Biochemist: Which surface does the binder cover? Our target is a transcriptional regulator with an XRE-family HTH domain from Pseudomonadota, possibly just one domain of the protein.

Target sequence: MPTKTHVRTYLPATQEALELMGLEIAAARKARKWSETTLAERAGISRSSVQRIERGSPKAEVGMVFELASLLGIPLFGDDRRARLASSREKAPLLPQRIRTSKPKVSDEF

Starting minibinder, 70 residues: SKRDPLSRMGKAVLEFAIMKLREKGFTDAEIAEFEDLFVDAVAQADNEPEAANAAMESYIEEVERRRRAQ

Co-folded model of the target and the binder:
């Protein structure tokens, strides 16, 4: 451990990475119209863990970030443009998969 | 660079993971090896990040085991 003061701010690239992770997760959650509580419940982690990750805390666990990215459909590989295009194509089949709306869901809405 | 195939989110997660490894005292060589494994794992598990995470955790445990065996 250096005795110098190099210690506590992370490199700018690291701070940007933490910020980007949090923003991407928050944006994807909001696109699904999920609260932080809903995301936490779906991911099986605490709400405070979600808040910590969305704020870009360096104390977050990498595994939790992976799990949130998976749950929210945030691609870690490939061009973001290409990932959006692929997501759009996959959404086209969703209409045929509206089977969930034809299931006994006539009373889905209240 | 090796990170070019990653999305912006993937690059951010990699940088975060590297920060954690440096805090554990991983060498630059070990981090470079981790980067290769990260990219490969994420490519293989694009929509299955649990598998990518498990692969990376296994690598981290292996490196820590090597260091303790010395």
């Amino acid at each position: 451990m250096p005795t110098k003061t190099h210690v506590r701010t992370y490199l700018p690239a690291t701070q940007e990475a933490l910020e980007l992770m949090g923003l991407e997760i928050a944006a994807a959650r909001k696109a699904r119209k999920w609260s932080e509580t809903t995301l936490a419940e779906r991911a099986g982690i605490s709400r405070s863990s979600v808040q910590r990750i969305e704020r870009g805390s360096p104390k977050a666990e990498v595994g939790m970030v992976f799990e949130l990215a998976s749950l929210l459909g945030i691609p870690l590989f490939g061009d973001d443009r290409r990932a959006r295009l692929a997501s759009s194509r996959e959404k086209a089949p969703l209409l045929p998969q509206r089977i969930r709306t034809s299931k006994p869901k006539v009373s889905d809405e209240f | 660079s090796k990170r070019d195939p990653l999305s912006r989110m993937g690059k951010a997660v990699l940088e975060f993971a590297i920060m954690k490894l440096r805090e554990k005292g991983f060498t630059d060589a070990e981090i470079a090896e981790f980067e290769d494994l990260f990219v490969d794992a994420v490519a293989q598990a694009d929509n299955e990040p649990e598998a990518a995470n498990a692969a990376m955790e296994s690598y981290i445990e292996e490196v820590e085991r090597r260091r303790r065996a010395q």

Structural biologist: It covers a largely hydrophobic helical patch around the target's M21, V62 and F66, and the adjoining loop bearing L76 and F77. Every structure and binding effect we discuss is inferred by computation, not observed in an experiment.

Biochemist: With the starting binder as the reference, what does L6→F + A43→L do?

Structural biologist: Predicted binding is reduced. The binder's L6 only grazes the target loop, whereas F6 rests against F77, as both A43 and L43 do. But the binder shifts, losing its R8 salt bridge to the target's E24 and its M9 contact with L76. The added bulk may be hard to accommodate.

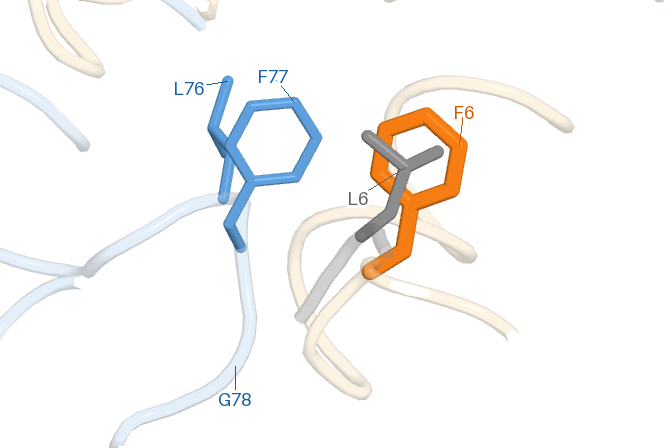
L6→F near the target's L76, F77 and G78, with the old side chain gray, the new one orange and target residues blue. Only one of the repeated predictions is pictured each time, with dashes for its possible hydrogen bonds; some don't hold up in repeat predictions, and the text doesn't count them.

Biochemist: And N53→W, in the binder's third helix?

Structural biologist: The predicted effect is positive. N53 touches only the target's F66, while tryptophan also covers V62 and G63, plausibly burying more nonpolar surface. Elsewhere, the binder's D46 gains a salt bridge to R82, and its E50 no longer sits near the like-charged E67. This becomes the reference.

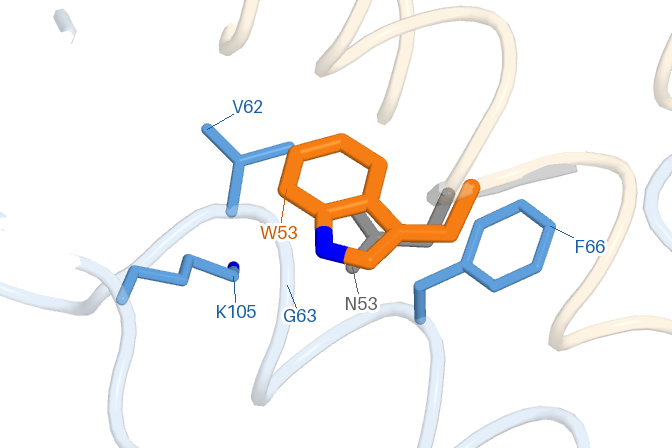
N53→W beside the target's V62, G63 and F66.

Biochemist: What about W53→Q?

Structural biologist: That is computed to be unfavorable. Glutamine keeps the target's F66 but gives up V62 and G63, and the D46 salt bridge disappears. In this background the broad ring seems more useful than an amide, so W53 stays.

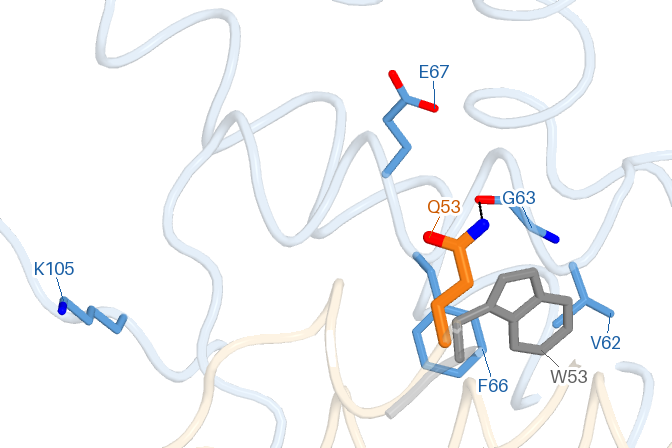
W53→Q with the target's V62, G63 and F66.

Biochemist: How does P49→N, in the same helix, fare?

Structural biologist: Predicted binding is sharply reduced. The binder's P49 lies against the target's S70, but with asparagine the binder cannot be placed reliably, so there are no new contacts to explain the loss.

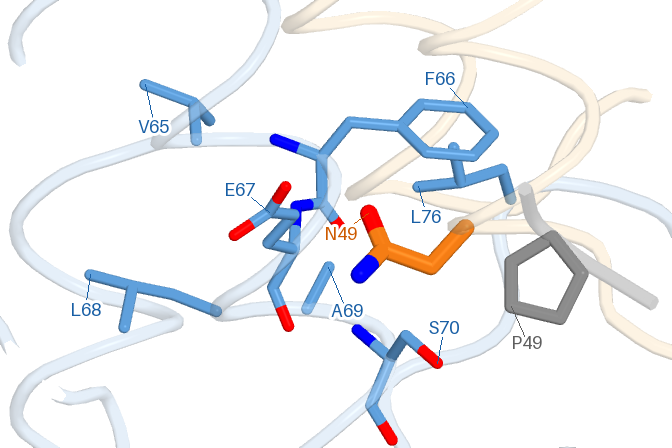
P49→N near the target's F66, A69 and S70, overlaid on the reference pose.

Biochemist: And R8→F, in the first helix?

Structural biologist: The predicted effect is strongly negative, with no dependable model of the complex. The binder's R8 only brushes the target's L20 and E24 here. Still, with E24 and D80 nearby, a positive charge may suit this acidic neighborhood better than a ring.

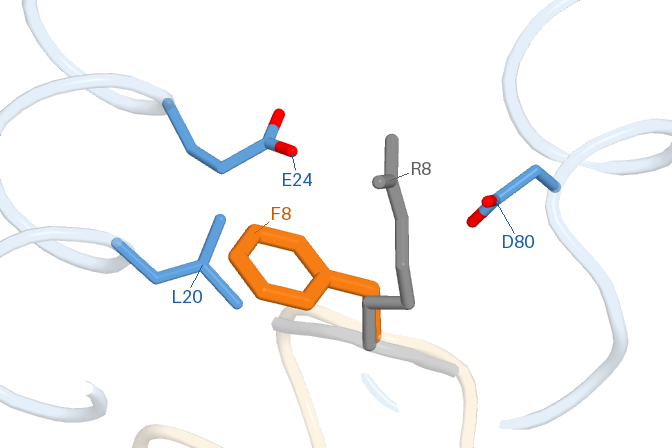
R8→F near the target's L20, E24 and D80, overlaid on the reference pose.

Biochemist: What happens with A17→L + M56→Y?

Structural biologist: The pair is expected to enhance affinity. In the binder's first helix, A17 touches the target's V62, and leucine reaches F66 too. In the third, tyrosine meets V62 where methionine met F66. The binder's R8 also gains a backbone hydrogen bond with D80. The hydrophobic patch may be better filled, though neither substitution can take sole credit. Both enter the reference.

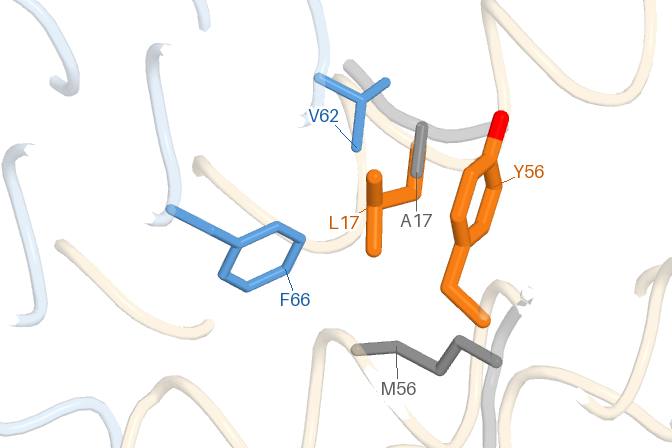
A17→L + M56→Y around the target's V62 and F66.

Biochemist: What about P5→S + L6→F + E15→P?

Structural biologist: Predicted binding is greatly reduced, and the binder's position becomes uncertain. In the reference, its P5 lies against the target's F77 and hydrogen-bonds to G78 through the backbone, L6 skims that loop, and E15 touches A17. Proline may disrupt the first helix, since it lacks a backbone NH, but the substitutions cannot be separated.

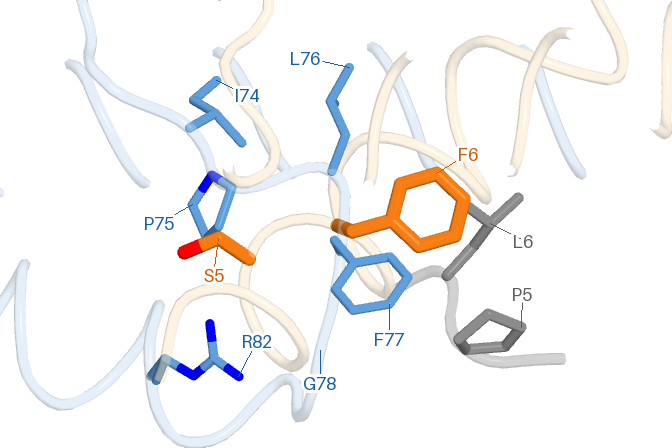
P5→S + L6→F by the target's L76, F77 and G78, overlaid on the reference pose.

Biochemist: And P49→N on the current reference?

Structural biologist: It is again computed to be highly unfavorable. The binder's P49 now nestles among the target's A69, S70 and L76. Asparagine yields no trustworthy placement, leaving the cause unclear.

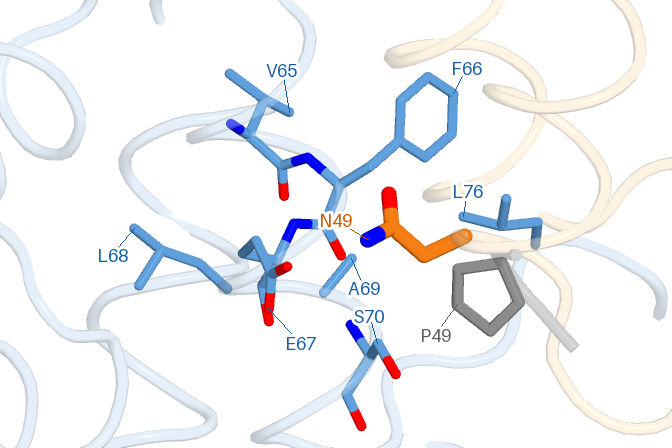
P49→N near the target's A69, S70 and L76, overlaid on the reference pose.

Biochemist: How about S7→N + Y56→K?

Structural biologist: That is expected to reduce affinity substantially. In the binder's N-terminal loop, S7 hydrogen-bonds to the target backbone at P75 and L76. The asparagine side chain bonds to P75 and F77 instead, and the neighboring R8 loses D80 and L20. Meanwhile lysine gives up tyrosine's contact with V62 and finds no stable partner. Either disturbance could be costly.

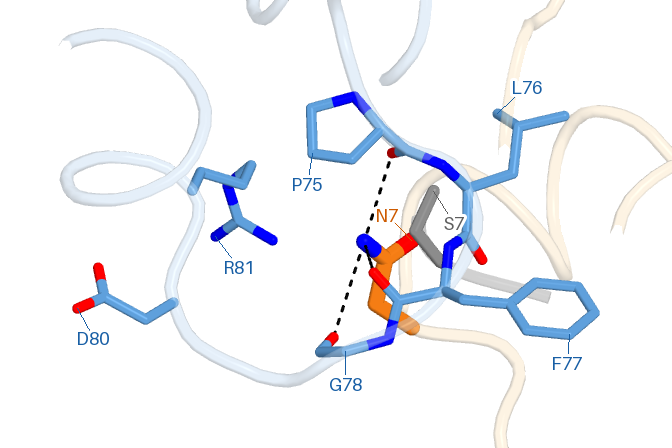
S7→N along the target's P75, L76 and F77.

Biochemist: What does P5→S + K20→N + A52→N give?

Structural biologist: A large negative predicted effect. The binder's S5 preserves proline's contacts. N20 still touches the target's V62, but loses lysine's hydrogen bonds to the backbone of P58 and A60, probably because it is too short. N52 puts a polar group against F66 and L76, where alanine simply touched F66. These last two are plausible causes, though neither is isolated.

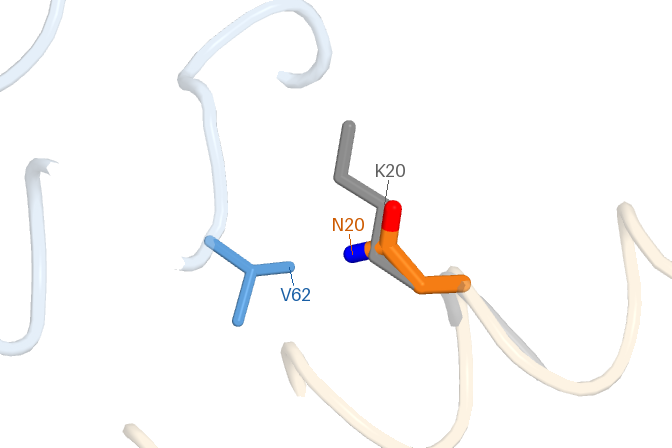
K20→N beside the target's V62.

Biochemist: And Y56→F alone?

Structural biologist: Predicted binding is essentially unchanged. Both rings contact the target's V62, suggesting that the hydroxyl contributes little. The reference keeps tyrosine.

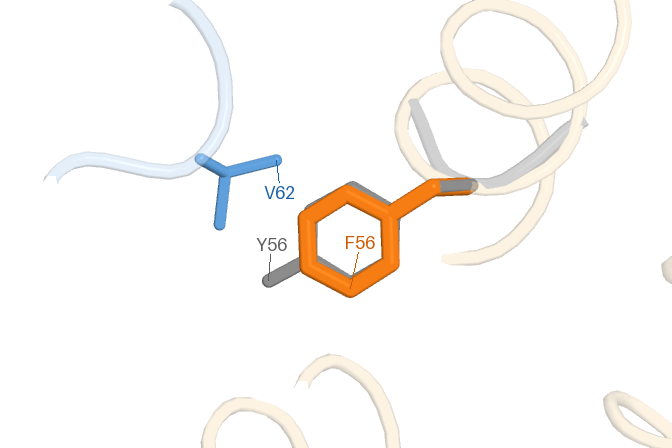
Y56→F beside the target's V62.

Biochemist: What about P5→E + P49→N + W53→Q?

Structural biologist: Predicted binding is improved. The binder's E5 retains proline's contacts with the target's F77 and G78. N49 keeps those with A69, S70 and L76, and adds hydrogen bonds to the backbone of A69 and I74. Q53 holds only F66, releasing G63 and E67. The binder's E48 now bonds to the backbone of L76 and F77, while its N47 lets go of that loop.

P49→N and W53→Q are each unfavorable alone in earlier backgrounds, so context matters. Perhaps the smaller residue at 53 lets the helix settle where N49 can form its bonds, although E5 may also contribute. All three enter the reference.

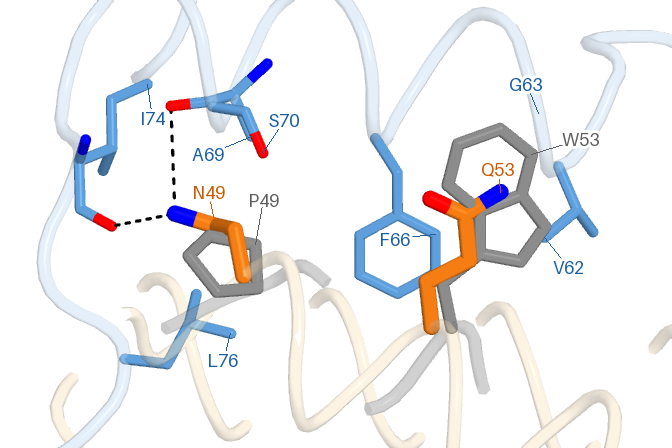
P49→N + W53→Q with the target's F66, A69, S70, I74 and L76.

Biochemist: And D46→I + Q53→W?

Structural biologist: The predicted effect is strongly negative, and no reliable arrangement emerges. The binder's D46, in a loop, has no consistent target partner, while Q53 touches F66. This fits the idea that W53 and N49 are incompatible, but isoleucine could equally upset the loop.

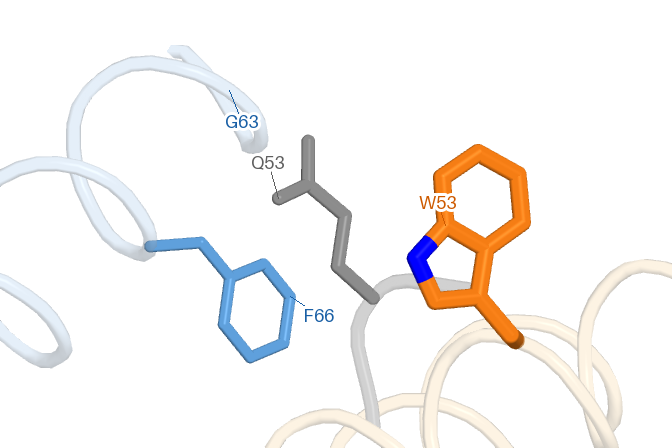
Q53→W near the target's G63 and F66, overlaid on the reference pose.

Biochemist: How does Q53→F + Y56→V compare?

Structural biologist: It is computed to be unfavorable. Phenylalanine extends from the target's F66 to V62 and G63, but valine hardly reaches V62, which tyrosine contacts. The binder also loses backbone bonding from S7 to G78 and the salt bridge from R8 to D80. Wider coverage at 53 apparently does not compensate.

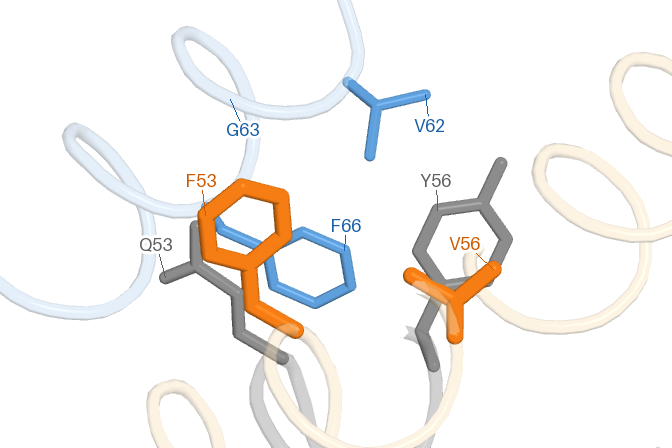
Q53→F + Y56→V with the target's V62, G63 and F66.

Biochemist: What about L6→N + V42→D?

Structural biologist: Predicted binding is severely reduced, with no credible placement of the binder. Its L6 is marginal to the interface, but V42, in the second helix, rests against the target's F77. A charge against that ring would likely be costly, though N6 may share responsibility.

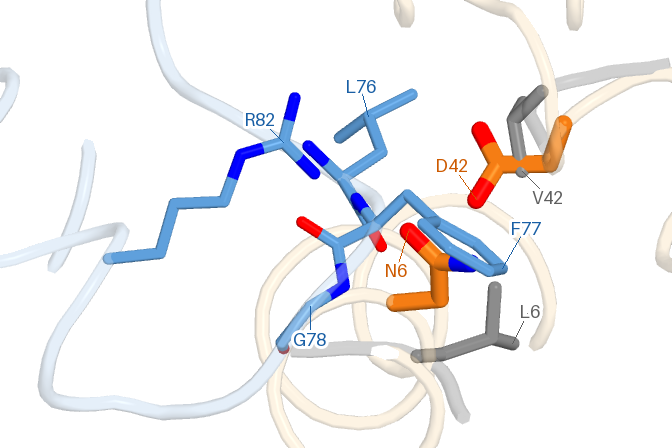
L6→N + V42→D near the target's L76, F77 and G78, overlaid on the reference pose.

Biochemist: And L6→W?

Structural biologist: It is expected to reduce affinity markedly. Leucine skims the target loop, while tryptophan makes no lasting contact. The binder shifts, and its E5 loses F77, S7 loses G78, and R8 loses the salt bridge to D80. The large ring may displace the binder's loop.

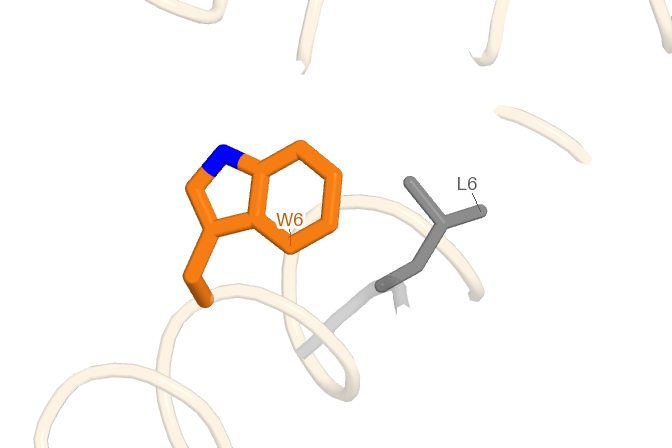
L6→W, with no target residue close enough to be drawn.

Biochemist: Which design comes out best overall?

Structural biologist: The one carrying P5→E + A17→L + P49→N + N53→Q + M56→Y relative to the start. Its predicted binding is greatly improved, and the interface is modelled with confidence.

Final sequence: SKRDELSRMGKAVLEFLIMKLREKGFTDAEIAEFEDLFVDAVAQADNENEAAQAAYESYIEEVERRRRAQ

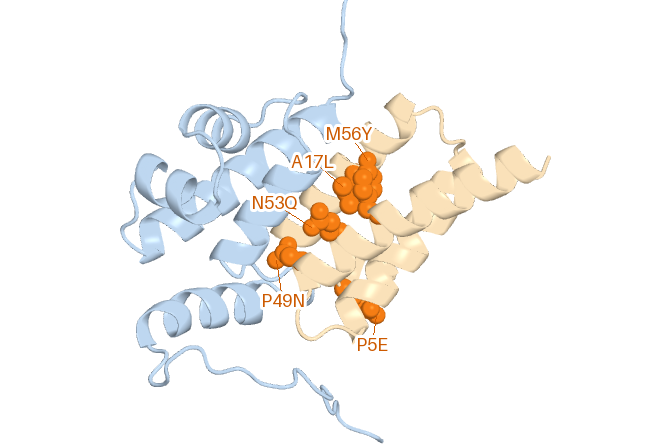
The final complex, with the target pale blue, the binder pale orange and side chains that differ from the start as orange spheres.

Biochemist: So what does this target want from a binder?

Structural biologist: The predictions favor a hydrophobic center bordered by hydrogen bonds to the target's backbone. The binder's M9, A12, V13, F16 and M19 cover the surface around the target's L18 and M21, although none is varied here. Leucine at binder position 17 and an aromatic ring at 56 suit the V62 and F66 patch, and small nonpolar residues at 42 and 43 suit F77.

At the edges, the favored binder has S7 and E48 bonding to the target's L76 loop, a long K20 reaching the backbone of P58 and A60, and a positive R8 facing E24 and D80. Position 5 can keep its contacts with several side chains. Positions 49 and 53 are best chosen together: proline goes with tryptophan, while asparagine is favored only alongside Q53 and E5.

The predictions argue against tryptophan at 6 and phenylalanine at 8. Less certainly, because they occur only in combinations, they also discourage proline at 15, aspartate at 42, asparagine at 7, 20 or 52, and lysine or valine at 56.